The target was a peptidase S74 domain-containing protein. Its binding site ran from P84 and A85, in a helix, along strands spanning V87 to E95 and A101 to R105, and included the loop between them (K98 to N100) and Q110. All effects on binding were computed, as were the structures, and none was measured.

Target sequence: MNYPLFKGSVMGLLLGIASLTASAQKINEQELKVNVGKISNSTQHLKNLEPVTFQYDVNKYKHLKLPAGEQYGFMASNVQPEFPAMVYEASKVYEAGKNNAKVARYNEVQTENLIPVLVAAIKEQQAEIELLKKEVQLLKAKSK

Starting design: DPSSREEKRKQLLSLLAEFIEEERRDEAAAADPEVDPAERQRAYLRAKTAQESIEEIRRMLAAL

Predicted complex (target, then binder):
Amino acid sequence: MNYPLFKGSVMGLLLGIASLTASAQKINEQELKVNVGKISNSTQHLKNLEPVTFQYDVNKYKHLKLPAGEQYGFMASNVQPEFPAMVYEASKVYEAGKNNAKVARYNEVQTENLIPVLVAAIKEQQAEIELLKKEVQLLKAKSK
Amino acid sequence: DPSSREEKRKQLLSLLAEFIEEERRDEAAAADPEVDPAERQRAYLRAKTAQESIEEIRRMLAAL
Repeated sequence: MNYPLFKGSVMGLLLGIASLTASAQKINEQELKVNVGKISNSTQHLKNLEPVTFQYDVNKYKHLKLPAGEQYGFMASNVQPEFPAMVYEASKVYEAGKNNAKVARYNEVQTENLIPVLVAAIKEQQAEIELLKKEVQLLKAKSK
Repeated sequence: DPSSREEKRKQLLSLLAEFIEEERRDEAAAADPEVDPAERQRAYLRAKTAQESIEEIRRMLAAL
């Protein structure tokens, strides 16, 4: 009776060793992020947004696990013309009573991507303020 | 009730198949260089919500 049952997953051992050696991944940012470009015309687009407060109707949509209480944000219909990449159709499955699952589909806004746009708009407005200051000084120097 | 549970299982499996296909199509669109960049971003975001729905359906199935 010489059946070696200890051929033991040699694959399993090699896989285990590989897992230990590959536990961390450090990626150079310049390799990770490509086609980097400057954000421009931010003030022009942001002027058409209307910040709002709202509440999700969590009583009607209990199983969607939406945040309760007052939210700060934007209506998707307001954002879509200015930032179409930030408005998308979310979908969520929920239980709608006795042995019935349903799907809710609604537009959501990915508002965190507006933060860099806000910073760009602040910089645009600051540059415009500095240009206006120079124009005022030139006009004062020319007036009689 | 076994018959009630079986009806819910059938419904959930049908929804699961629909969302798996939706995720596949949205991921393909998000990766397609011929698709407009704004639509690629929207498709990427839709694929993420489809993935969340797939995970929820699997949890519902496991709870039967």

The design was a helical minibinder of 64 residues, so residues numbered higher than 64 belong to the target. Its first helix faced the K98 to N100 loop and the strand that follows, while its second lay along the stretch from P84 to Y94. Each step was made on, and compared with, the working design, meaning the best obtained up to that point.

The first step changed L to K at position 15 and R to K at position 46, giving a poorer predicted binder. L15, in the first helix, had rested against the target's V103, whereas R46, in the second, only grazed Y88 and E89. The variant could not be placed reliably on the target. A charge beside valine was a plausible cause, but the substitutions were not tested separately, and both were discarded.

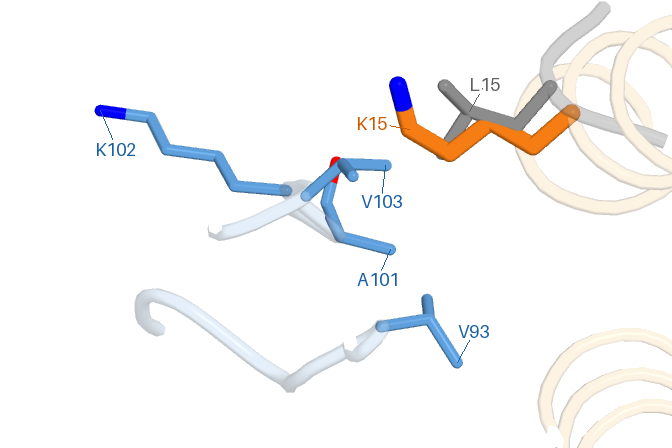
L to K at binder position 15 near target V93, A101, K102 and V103, with the old side chain gray, the new one orange and target residues blue. Here and below, any dashes link polar atoms that lie close in one sampled model; the description keeps to bonds found in a majority of the models.

Changing F to Y at position 19 also produced a poorer predicted binder. This first-helix ring had packed against S91, V93 and V103, and with tyrosine no dependable binding mode emerged. The added hydroxyl may have lacked room or a hydrogen-bonding partner on this largely nonpolar patch. Phenylalanine stayed.

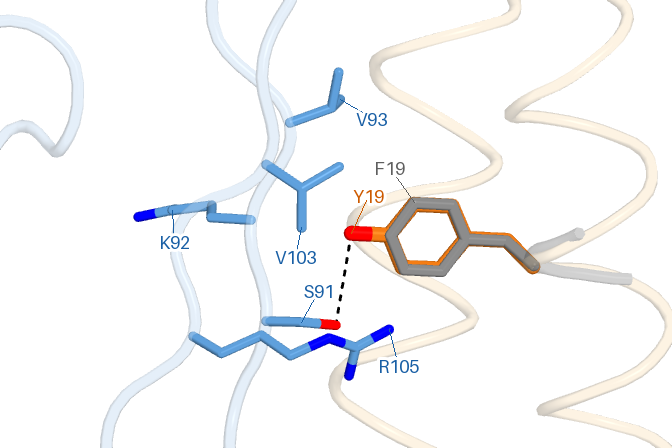
F to Y at position 19, with target S91, K92, V93, V103 and R105.

With S to Q at position 4, the design was neither a better nor a poorer predicted binder. Near the start of the first helix, serine had hydrogen bonded to N99 in the target's loop, and glutamine leaned against that residue instead. The hydrogen bond therefore seemed dispensable, although the substitution was not adopted.

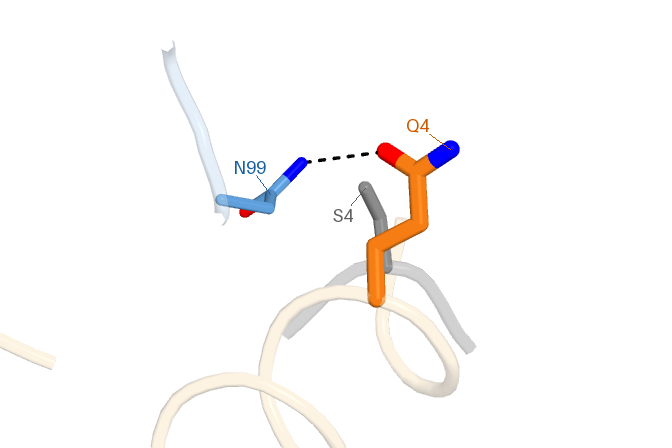
S to Q at position 4, beside target N99.

Two first-helix substitutions, Q to N at position 11 and E to M at position 18, together made a better predicted binder. The shorter N11 kept glutamine's hydrogen bonds to N100 and the backbone of A101, but no longer packed on A101. M18 brushed V103 and R105, where glutamate had made no lasting contact. Meanwhile, the binder's E56 came to rest on V93, and F19 and M60 lost touch with it. These mixed changes did not single out a cause, and both substitutions entered the working design.

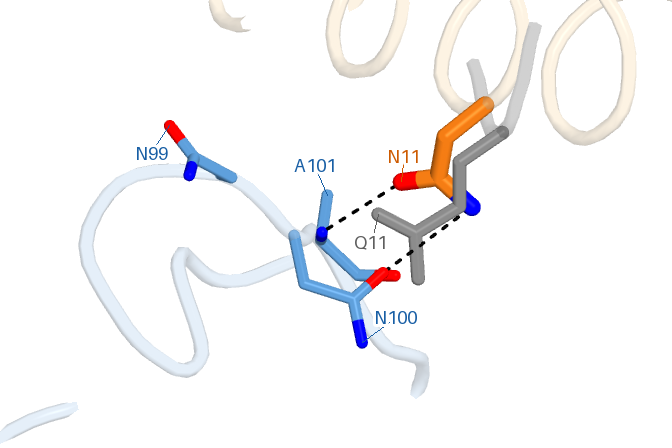
Q to N at position 11, with target N99, N100 and A101.

A far poorer predicted binder resulted from R to L at position 42 combined with L to I at position 45, both in the second helix. R42 had hydrogen bonded to the backbone of P84 and lain against A85 and V87, while L45 packed on Y88 and Q110. The modelled complex was too uncertain to interpret. Leucine cannot make arginine's hydrogen bond, and isoleucine branches closer to the backbone than leucine, so either could have contributed. Neither was kept.

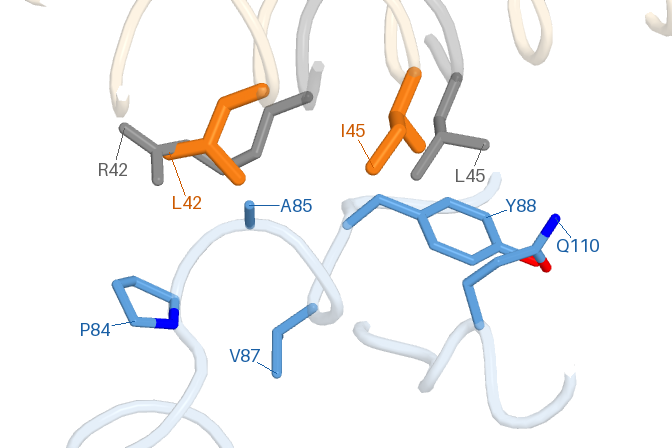
R to L at position 42 and L to I at position 45, with target P84, A85, V87, Y88 and Q110.

Q to T at position 41, paired with T to V at position 49, left a comparable predicted binder. In the second helix, T41 packed on A85 as glutamine had, and V49 added S91 to threonine's contacts with Y88 and A90. R42 also gained packing on P84. The extra contacts brought no apparent net benefit, and the working design was unchanged.

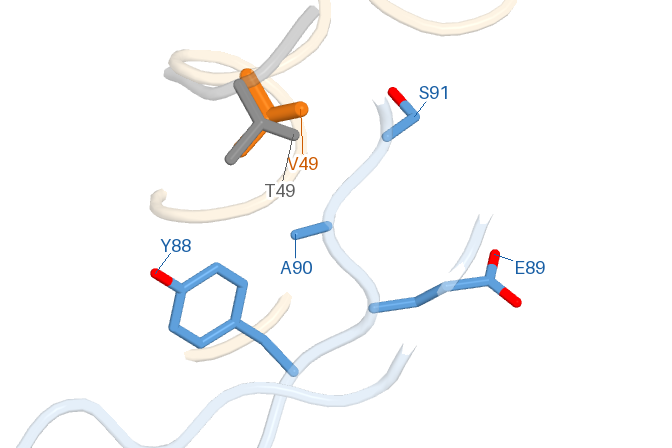
T to V at position 49, with target Y88, E89, A90 and S91.

Substituting N to D at position 11 yielded a poorer predicted binder. The hydrogen bonds to N100 and the A101 backbone disappeared, leaving only a glancing contact with N99. Aspartate is about the size of asparagine, but it is charged and its side chain cannot donate a hydrogen bond. Since glutamine and asparagine had both formed these bonds, the neutral amide appeared to matter, and N11 was retained.

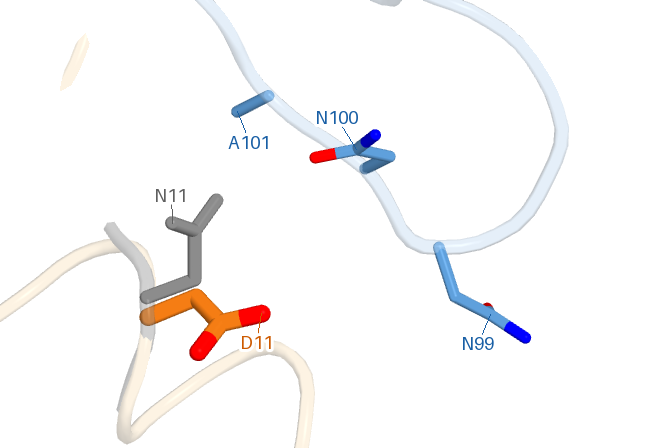
N to D at position 11, with target N99, N100 and A101.

R to W at position 42 made the design a far poorer predicted binder, with no trustworthy placement on the target. A bulky, rigid indole probably could not reproduce the way the flexible arginine lay across A85 and V87 to reach the P84 backbone. Because this substitution stood alone, it showed the sensitivity of position 42 more directly than the earlier pair had. Arginine remained.

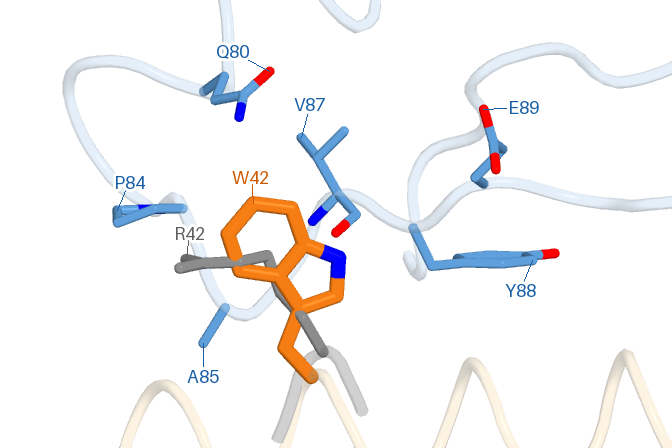
R to W at position 42, with target Q80, P84, A85, V87, Y88 and E89.

After K to R at position 8, in the first helix, the design was much the same as a predicted binder. Arginine preserved the packing on N99 but not lysine's salt bridge with E95, and M60 lost contact with Y94. The salt bridge may have been worth little, as is common where water competes for the charges. The working design kept lysine.

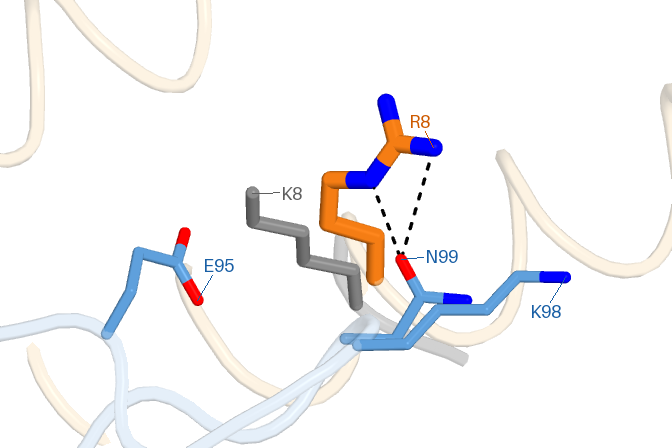
K to R at position 8, with target E95, K98 and N99.

The step from L to A at position 45 gave a poorer predicted binder. Alanine still touched Y88 and Q110, so the loss was not explained by a change of partners. A methyl group presumably covered less of the tyrosine ring than leucine did, and the substitution was dropped.

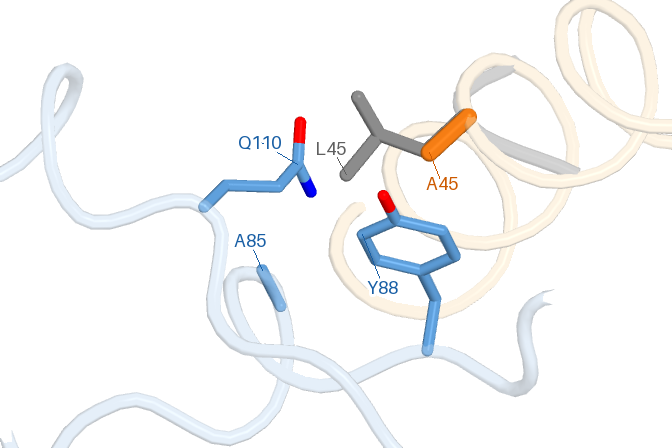
L to A at position 45, with target A85, Y88 and Q110.

An essentially equivalent predicted binder came from S to D at position 4. Aspartate maintained the hydrogen bond to N99, packed against it and formed a salt bridge with K98. As with glutamine, altering the contacts at this end of the helix seemed to count for little, and serine was left in place.

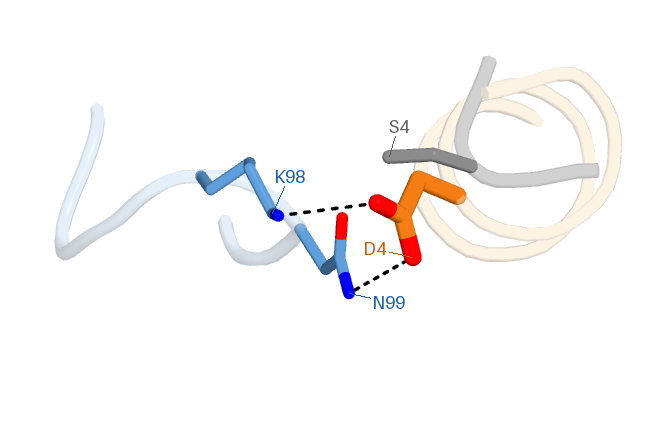
S to D at position 4, with target K98 and N99.

When T was changed to N at position 49, the design became a better predicted binder. Threonine had packed on Y88 and A90. Asparagine gave up Y88, packed on A90 and S91, and hydrogen bonded to the S91 backbone. An exposed strand edge offers unpaired backbone groups that suit an amide. Valine had also reached S91, without that bond and without a gain in its paired step, which suggested that the hydrogen bond was the useful addition. N49 was carried forward.

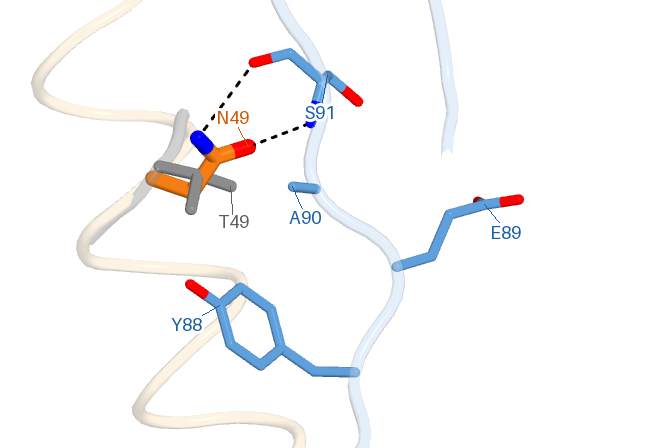
T to N at position 49, with target Y88, E89, A90 and S91.

I to V at position 57, late in the second helix, produced a similar predicted binder. Both side chains packed on V93, so the additional carbon of isoleucine appeared unnecessary for this hydrophobic contact. With nothing gained, I57 stayed.

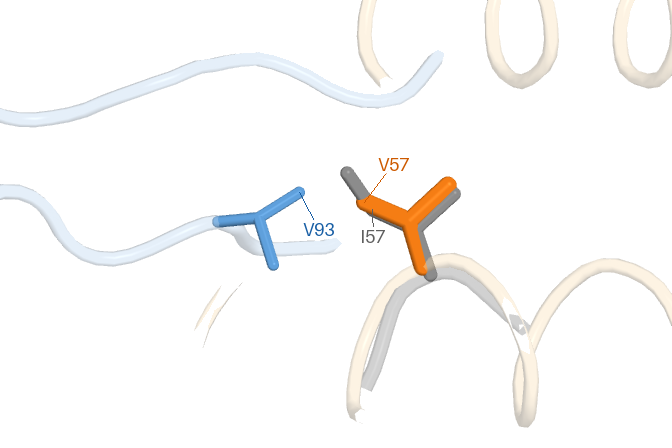
I to V at position 57, beside target V93.

The design carrying A to M at position 38 was a poorer predicted binder. Early in the second helix, methionine extended alanine's contact with A85 to include P84. Farther along, however, N49 stopped packing on S91, and S53 lost its hydrogen bond to the S91 backbone. The larger side chain may have nudged the helix away from the strand, and it was not retained.

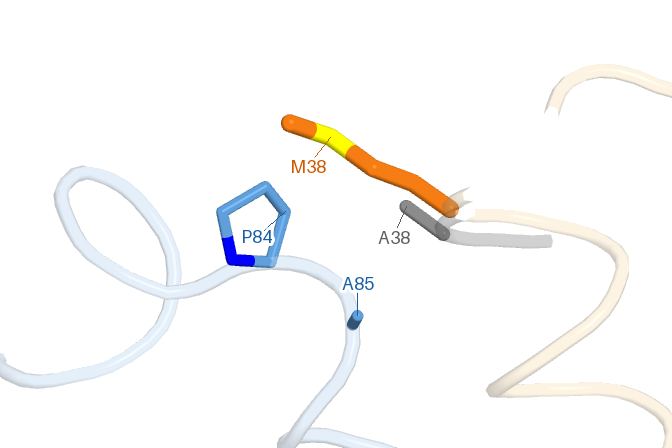
A to M at position 38, with target P84 and A85.

Changing S to N at position 53 gave a better predicted binder. From the second helix, serine had hydrogen bonded to the S91 backbone. Asparagine bonded to the backbones of both S91 and V93 and to the S91 side chain, and also packed on V93. N49 gained a bond to the S91 side chain, while S4 lost its bond to N99. The longer amide, able to donate and accept at once, seemed well matched to the strand edge, and N53 joined the working design.

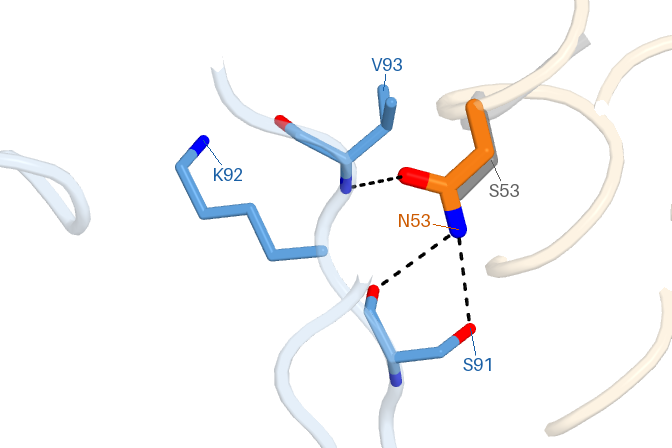
S to N at position 53, with target S91, K92 and V93.

S to G at position 14 left the design no better or poorer as a predicted binder. Neither residue at this first-helix position made a persistent contact with the target, although the bond between S4 and N99 returned. Glycine tends to destabilize helices, but no such cost was evident. The substitution was not taken up.

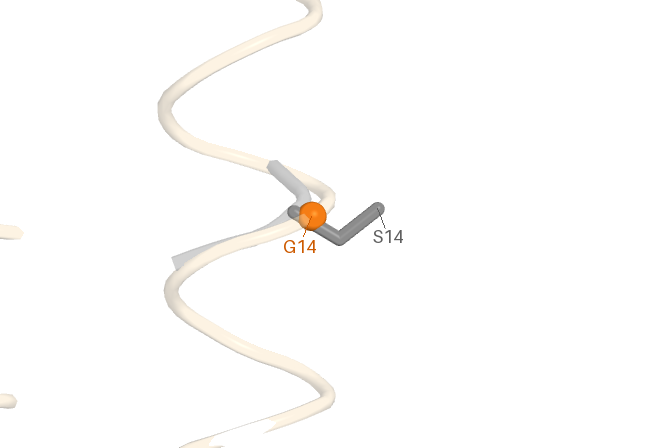
S to G at position 14, with no target residue close enough to be drawn.

With R to Q at position 40, the result was again a comparable predicted binder. Neither side chain engaged the target steadily from this second-helix position, which probably explained why removing the charge mattered so little. R40 was kept.

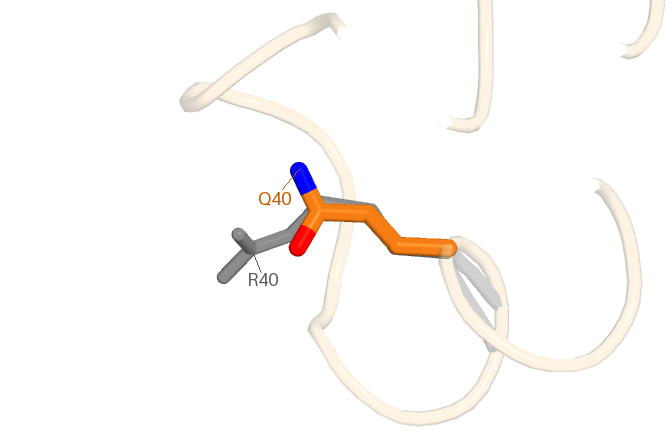
R to Q at position 40, with no target residue near enough to appear.

The best design thus carried Q to N at position 11, E to M at 18, T to N at 49 and S to N at 53. It was a far better predicted binder than the starting design, and its interface was modelled with confidence.

Final design: DPSSREEKRKNLLSLLAMFIEEERRDEAAAADPEVDPAERQRAYLRAKNAQENIEEIRRMLAAL

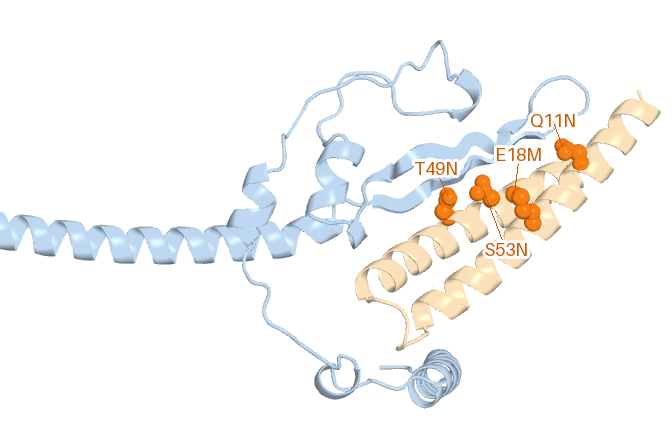
The final complex, with the target pale blue, the binder pale orange and side chains that differ from the start as orange spheres.

Along the second helix, the predictions favored asparagines at binder positions 49 and 53, hydrogen bonding to the target strand at S91 and V93. They also favored arginine at 42, reaching the P84 backbone, leucine at 45 against Y88, and a small residue at 38 beside A85. On the first helix, they favored a neutral amide at 11 for the A101 backbone and phenylalanine at 19 against S91 and V103. Leucine at 15 suited V103, although it was only replaced as part of a pair, and the benefit of methionine at 18 was likewise never isolated. The salt bridge from E22 to R105 and the packing of E56 and M60 on V93 were present but untested.

Positions 4, 8, 14, 40 and 57 tolerated the substitutions tried, and a new salt bridge to the target's loop brought no predicted gain. The predictions argued against aspartate at 11, tyrosine at 19, methionine at 38, alanine at 45 and, most strongly, losing the arginine at 42.